# Mutations in a minibinder against a DUF3850 protein

The target was a DUF3850 domain-containing protein from Paenibacillus.

Target sequence: MTLTREGEHHVKIFPHYYEDVRSGIKKFEIRKDDRDYRVGDELYLNEFDPELNDTTGRYLSTRIIYLVGDPQYCKKGYVVLGIDEVQEHIG

Starting minibinder: QKALKKLSKKEKAKHKKAIKKIAEQLLNNIESFKKAGLDGVFFSADNPGSYKEQLEVLKNFVAKALGEEALKEVDKILKQ

Computed backbone of the complex, before any changes:
């Protein structure tokens, strides 16, 4: 786990999940707790197509508005991120 | 932000309310999550766990935040 915080996080997301976040149906992300996620950070979701084994060139910028990593609620090693302020970027 | 230790009563209430809101969003989106998991059996080692791992996290979160009755709703959707 890195202790350095950058305020921005860049992760991959499969196309089906990408579309759900883009459309507003999915307002959360379940992620391994492998970096220092914090409320207020930006979360960039880069669409990654496993059939292409590459990113597609479109991505979503989001804002983490909730973060729950409390072992009372989350399995160890995972966090649930509430996300909002979703904007799509192509290219 | 994982720990409730050292939070005031007002801060604990806000935290619990936010957790319930997130859990409700998870529950409302479970059918879409199910479909995505059935279609996407591989994942990047960067971050998302397998579908099974993510499902376990989701179910545990829903059960603890909203109660076991909400988990029954998740199970009904997954069984369809």

Every structure and outcome below reflects how a prediction model saw the interface, and none was measured in a laboratory.

## Helix contacts with target Phe28 and Tyr73

The first variant, L26K, replaced a leucine in binder helix 1 that rested against target Phe28. It was predicted to be damaging, and the starting design remained the incumbent. The variant could not be placed reliably, probably because a charged side chain suited this nonpolar contact poorly.

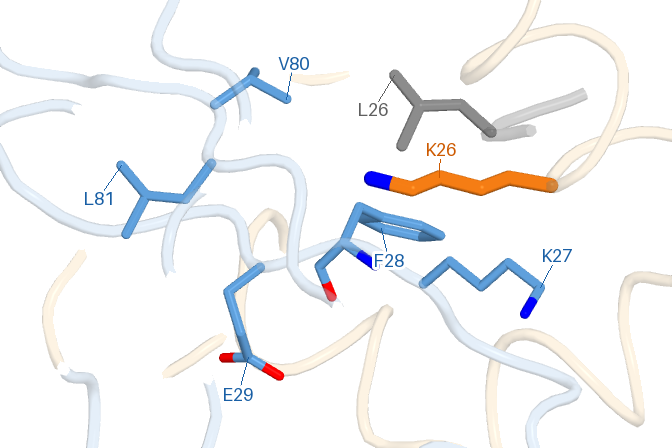
L26K overlaid on the earlier design's pose near target Phe28 and Val80, with the old side chain gray, the new one orange and target residues blue. Only one of the repeated predictions is pictured each time, with dashes for its possible hydrogen bonds; a bond that most other predictions lack is treated as absent in the text.

In helix 2, A65K altered an alanine lying against target Tyr73. The result was a predicted loss. No dependable binding geometry emerged, and the space beside the ring may have been too tight or too nonpolar for lysine.

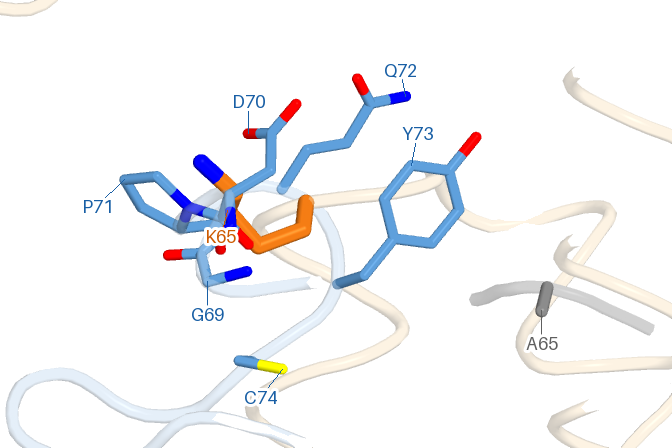
A65K overlaid on the earlier design's pose, beside target Gln72, Tyr73 and Cys74.

## The binder loop and nearby polar contacts on the helices

F43L removed an aromatic ring from the binder loop, where it had met target Phe14. The mutation was predicted to be tolerated but was not kept. Leu43 only grazed target Phe14 and Tyr17, while binder His15 gained packing and hydrogen bonds with target Tyr66, perhaps offsetting the reduced loop contact.

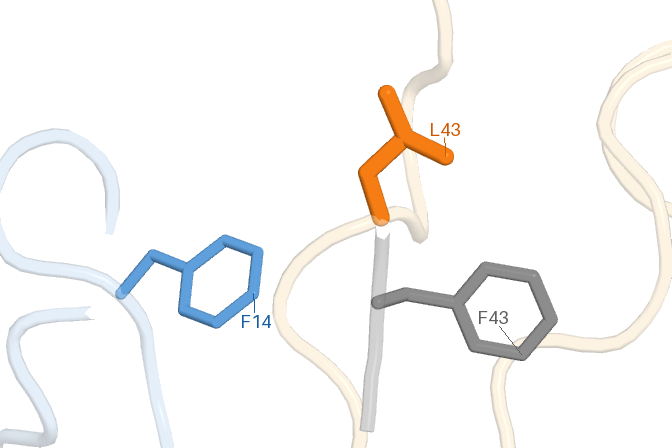
F43L beside target Phe14, with the old binder overlaid on the new pose.

D46S neutralized a loop aspartate that had only marginal contact with target Lys12, Asp34 and Arg35. It was predicted to be neutral, and the incumbent stood. The variant's placement was uncertain, so contacts could not explain the result.

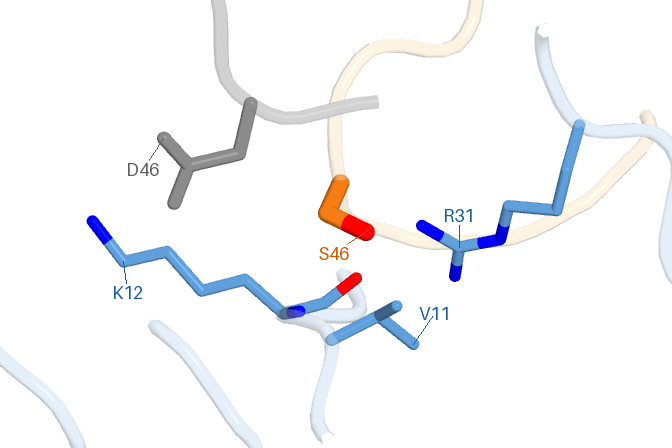
D46S overlaid on the earlier design's pose, near target Val11, Lys12 and Arg31.

K21E reversed the charge of a helix 1 lysine that lay against target Tyr66 and hydrogen-bonded to it. Predicted binding was about the same, and the mutation was set aside. No reliable pose was obtained, although the outcome suggested that the lysine contributed little at this stage.

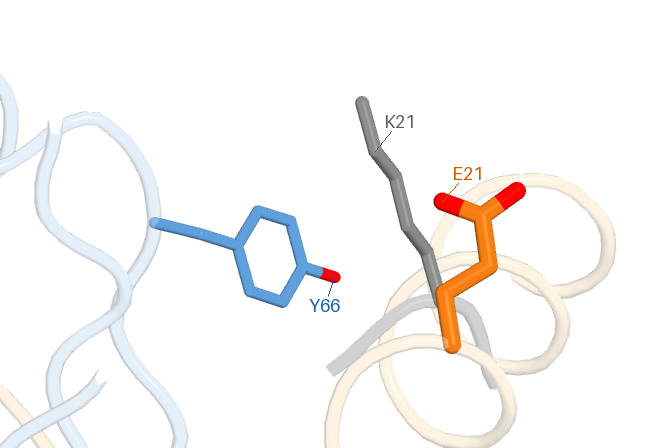
K21E beside target Tyr66.

D46E lengthened the loop aspartate that skirted target Lys12, Asp34 and Arg35. This brought no clear predicted gain or loss and was not adopted. Glu46 leaned on target Lys12 and hydrogen-bonded to its backbone. Elsewhere, binder Ile22 reached target Val80 and binder Phe43 exchanged target Phe14 for Ile30, but binder Val57 left target Ile30 and binder Phe61 lost its backbone hydrogen bond to target Tyr73. These shifts may have cancelled out.

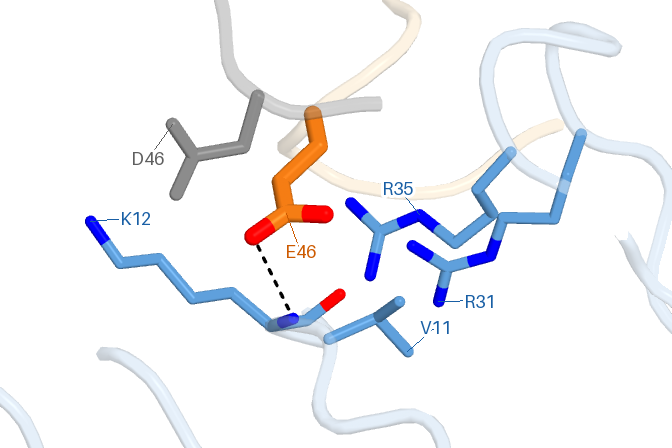
D46E near target Val11, Lys12, Arg31 and Arg35.

E53D shortened a helix 2 glutamate that touched and hydrogen-bonded to target Tyr78. It was predicted to be neutral, leaving the incumbent unchanged. Asp53 instead formed a salt bridge with target Lys75, plausibly an even trade. In the binder loop, Val41 reached target Phe14 and Asp46 hydrogen-bonded to the backbone of target Lys12.

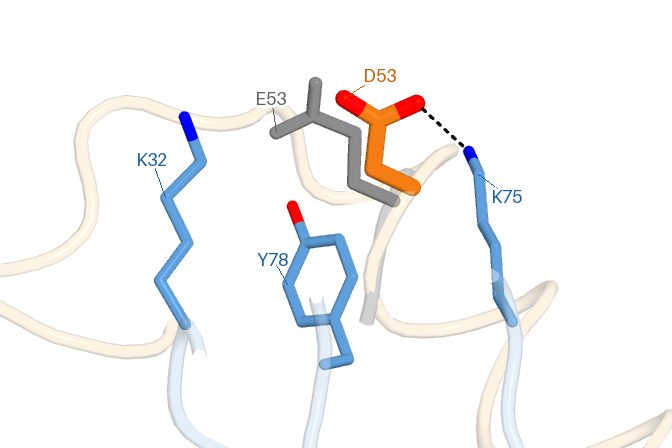
E53D among target Lys32, Lys75 and Tyr78.

## The face of the target's strands

L58S put a small polar residue in place of a helix 2 leucine that sat against target Ile30. The modelled interface improved, and this variant became the incumbent. Ser58 scarcely reached Ile30, but binder His15 gained packing and a hydrogen bond with target Tyr66, and binder Gln25 met target Phe28. Binder Phe43 lost target Phe14, and binder Phe61 lost its backbone bond to target Tyr73. The benefit was probably indirect, with reduced bulk letting helix 1 settle differently.

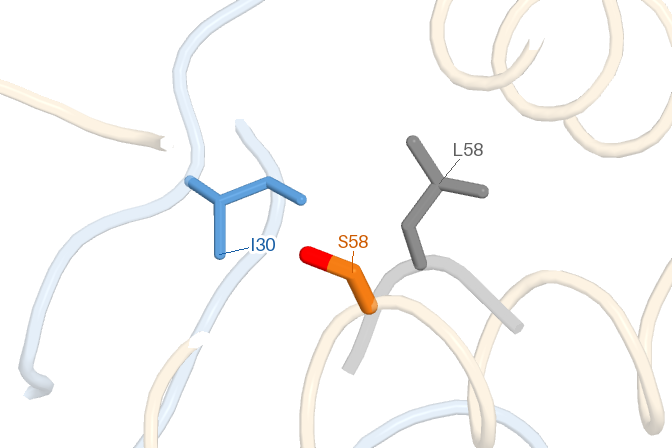
L58S beside target Ile30.

On that background, S44I replaced a loop serine that hydrogen-bonded to target Arg31 and the backbone of target Lys12. It was predicted to be tolerated but was not carried forward. Ile44, lacking a hydroxyl, merely brushed Arg31. Binder Asp46 also lost its salt bridge to that arginine, and binder Ala45 left target Phe48. The contacts did not explain why these losses cost so little.

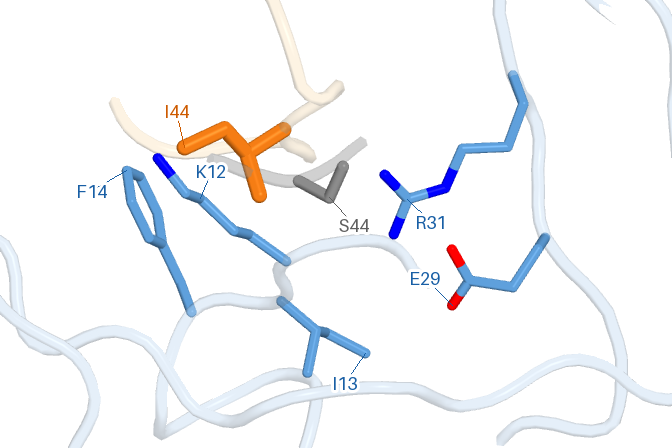
S44I near target Lys12, Phe14 and Arg31.

I19V trimmed one carbon from a helix 1 isoleucine nestled among target Tyr66, Val68 and Tyr73. The predicted gain was large, making L58S/I19V the incumbent. Val19 retained Val68 and Tyr73 but released Tyr66, and binder Phe61 lost target Cys74. One helical turn from the mutation, binder His15 now touched target Val68 and hydrogen-bonded to target Asp70. Valine may have preserved the hydrophobic fit while making room for the histidine.

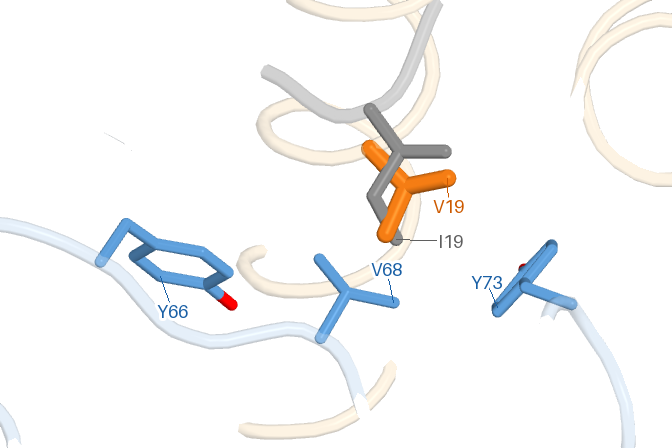
I19V among target Tyr66, Val68 and Tyr73.

## Polar positions near target Lys75, Tyr78 and Ile25

E56P substituted proline for a helix 2 glutamate lying alongside target Lys75. It was predicted to be strongly deleterious and was discarded. The binder no longer had a well-defined placement. Proline cannot donate a backbone hydrogen bond and probably distorted the helix, though removing an acid beside the lysine may also have mattered.

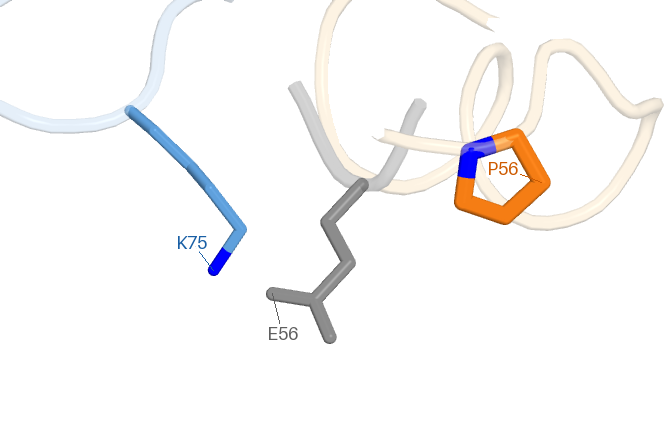
E56P overlaid on the earlier design's pose, beside target Lys75.

Q54E added a charge at a helix 2 position with no persistent target contact. The modelled interface neither improved nor deteriorated appreciably, so glutamine stayed. Glu54 reached target Tyr78 and binder Ala45 met target Ile13, whereas binder His15 left target Val68 and binder Asn60 lost its hydrogen bond to the backbone of target Tyr73. The exchanges appeared to balance.

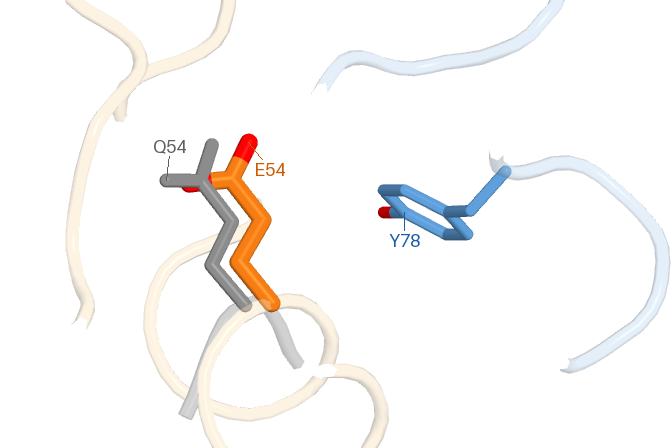
Q54E beside target Tyr78.

N29E changed a helix 1 asparagine that, in the incumbent, only glanced off target Ile25. It was predicted to strengthen binding, and L58S/I19V/N29E became the incumbent. Glu29 extended against target Asp20, Lys26 and Phe28. Its longer reach, perhaps helped by attraction to the lysine, seemed to outweigh the repulsion expected from nearby Asp20.

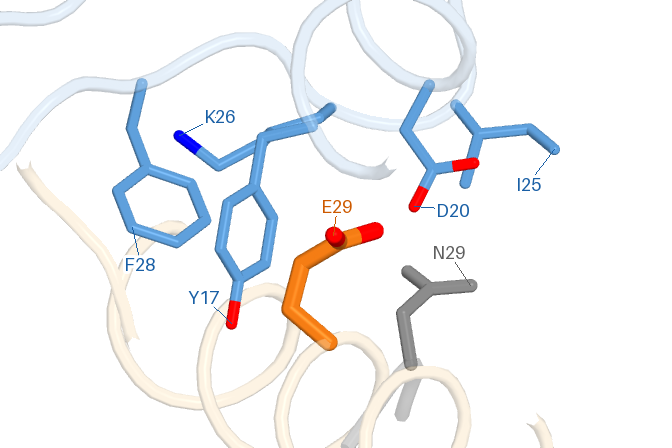
N29E among target Asp20, Ile25, Lys26 and Phe28.

## The surface from target Tyr66 to Tyr73

F61W enlarged a helix 2 ring seated against target Tyr73 and Val80. The modelled interface deteriorated sharply, and phenylalanine was retained. No trustworthy arrangement of the complex was found, possibly because the indole was too bulky for the site.

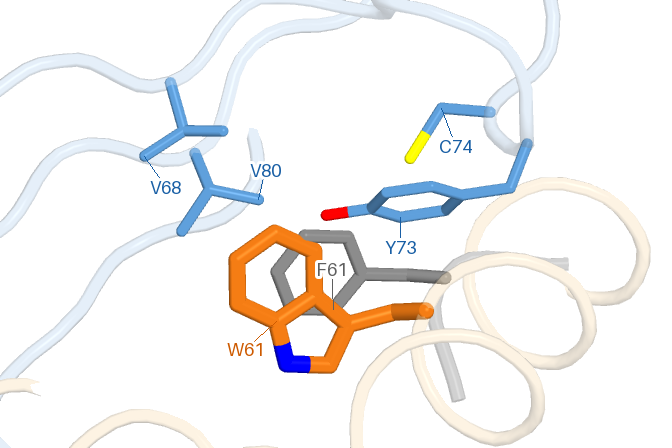
F61W among target Val68, Tyr73, Cys74 and Val80.

K64V replaced a helix 2 lysine that ran along target Gln72 and Tyr73. A large predicted loss followed, and the incumbent held. Val64 kept both contacts, while binder Phe61 gained target Val68 and binder Ala65 gained target Tyr73, so the contacts did not account for the loss. The missing positive charge or valine's lower helix propensity might have been responsible.

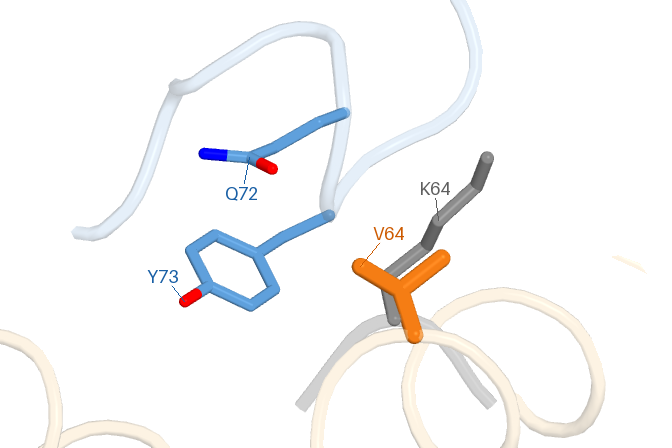
K64V beside target Gln72 and Tyr73.

H15L exchanged the helix 1 histidine that hydrogen-bonded to target Tyr66 and Asp70 and rested against target Tyr66 and Val68. It was predicted to weaken binding greatly and was rejected. The variant could not be positioned with confidence. Leucine's side chain cannot form either hydrogen bond, which suggested that hydrophobic bulk alone was insufficient here.

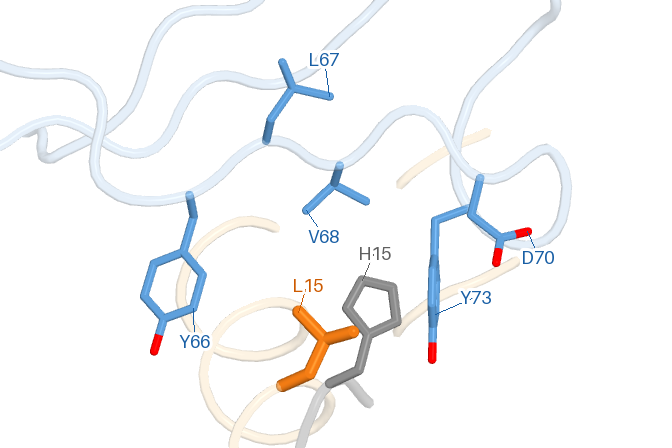
H15L near target Tyr66, Val68 and Asp70.

## The interface as a whole

The best design was L58S/I19V/N29E, which had a confidently modelled interface and a large predicted gain over the start.

Final sequence: QKALKKLSKKEKAKHKKAVKKIAEQLLNEIESFKKAGLDGVFFSADNPGSYKEQLEVSKNFVAKALGEEALKEVDKILKQ

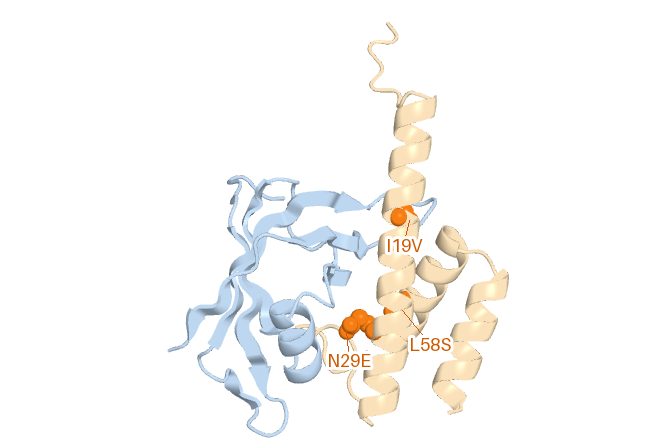
The final complex, with the target pale blue, the binder pale orange and the side chains changed by L58S/I19V/N29E as orange spheres.

The predictions favored a binder that fitted closely around target Tyr66, Val68 and Tyr73. On the binder, this meant a hydrogen-bonding histidine at 15, valine over isoleucine at 19, phenylalanine over tryptophan at 61 and lysine over valine at 64. Beside target Phe28, they favored nonpolar leucine at binder position 26 and the reach of glutamate at 29. Opposite target Ile30, a small serine at binder position 58 was preferred to leucine.

Binder loop positions 43, 44 and 46 and helix positions 21, 53 and 54 accepted the mutations tried without clear benefit, even where new contacts appeared. The changes to avoid, according to the predictions, were lysine at binder positions 26 and 65, proline at 56 within helix 2, a larger ring at 61, and the aliphatic replacements tried for His15 and Lys64.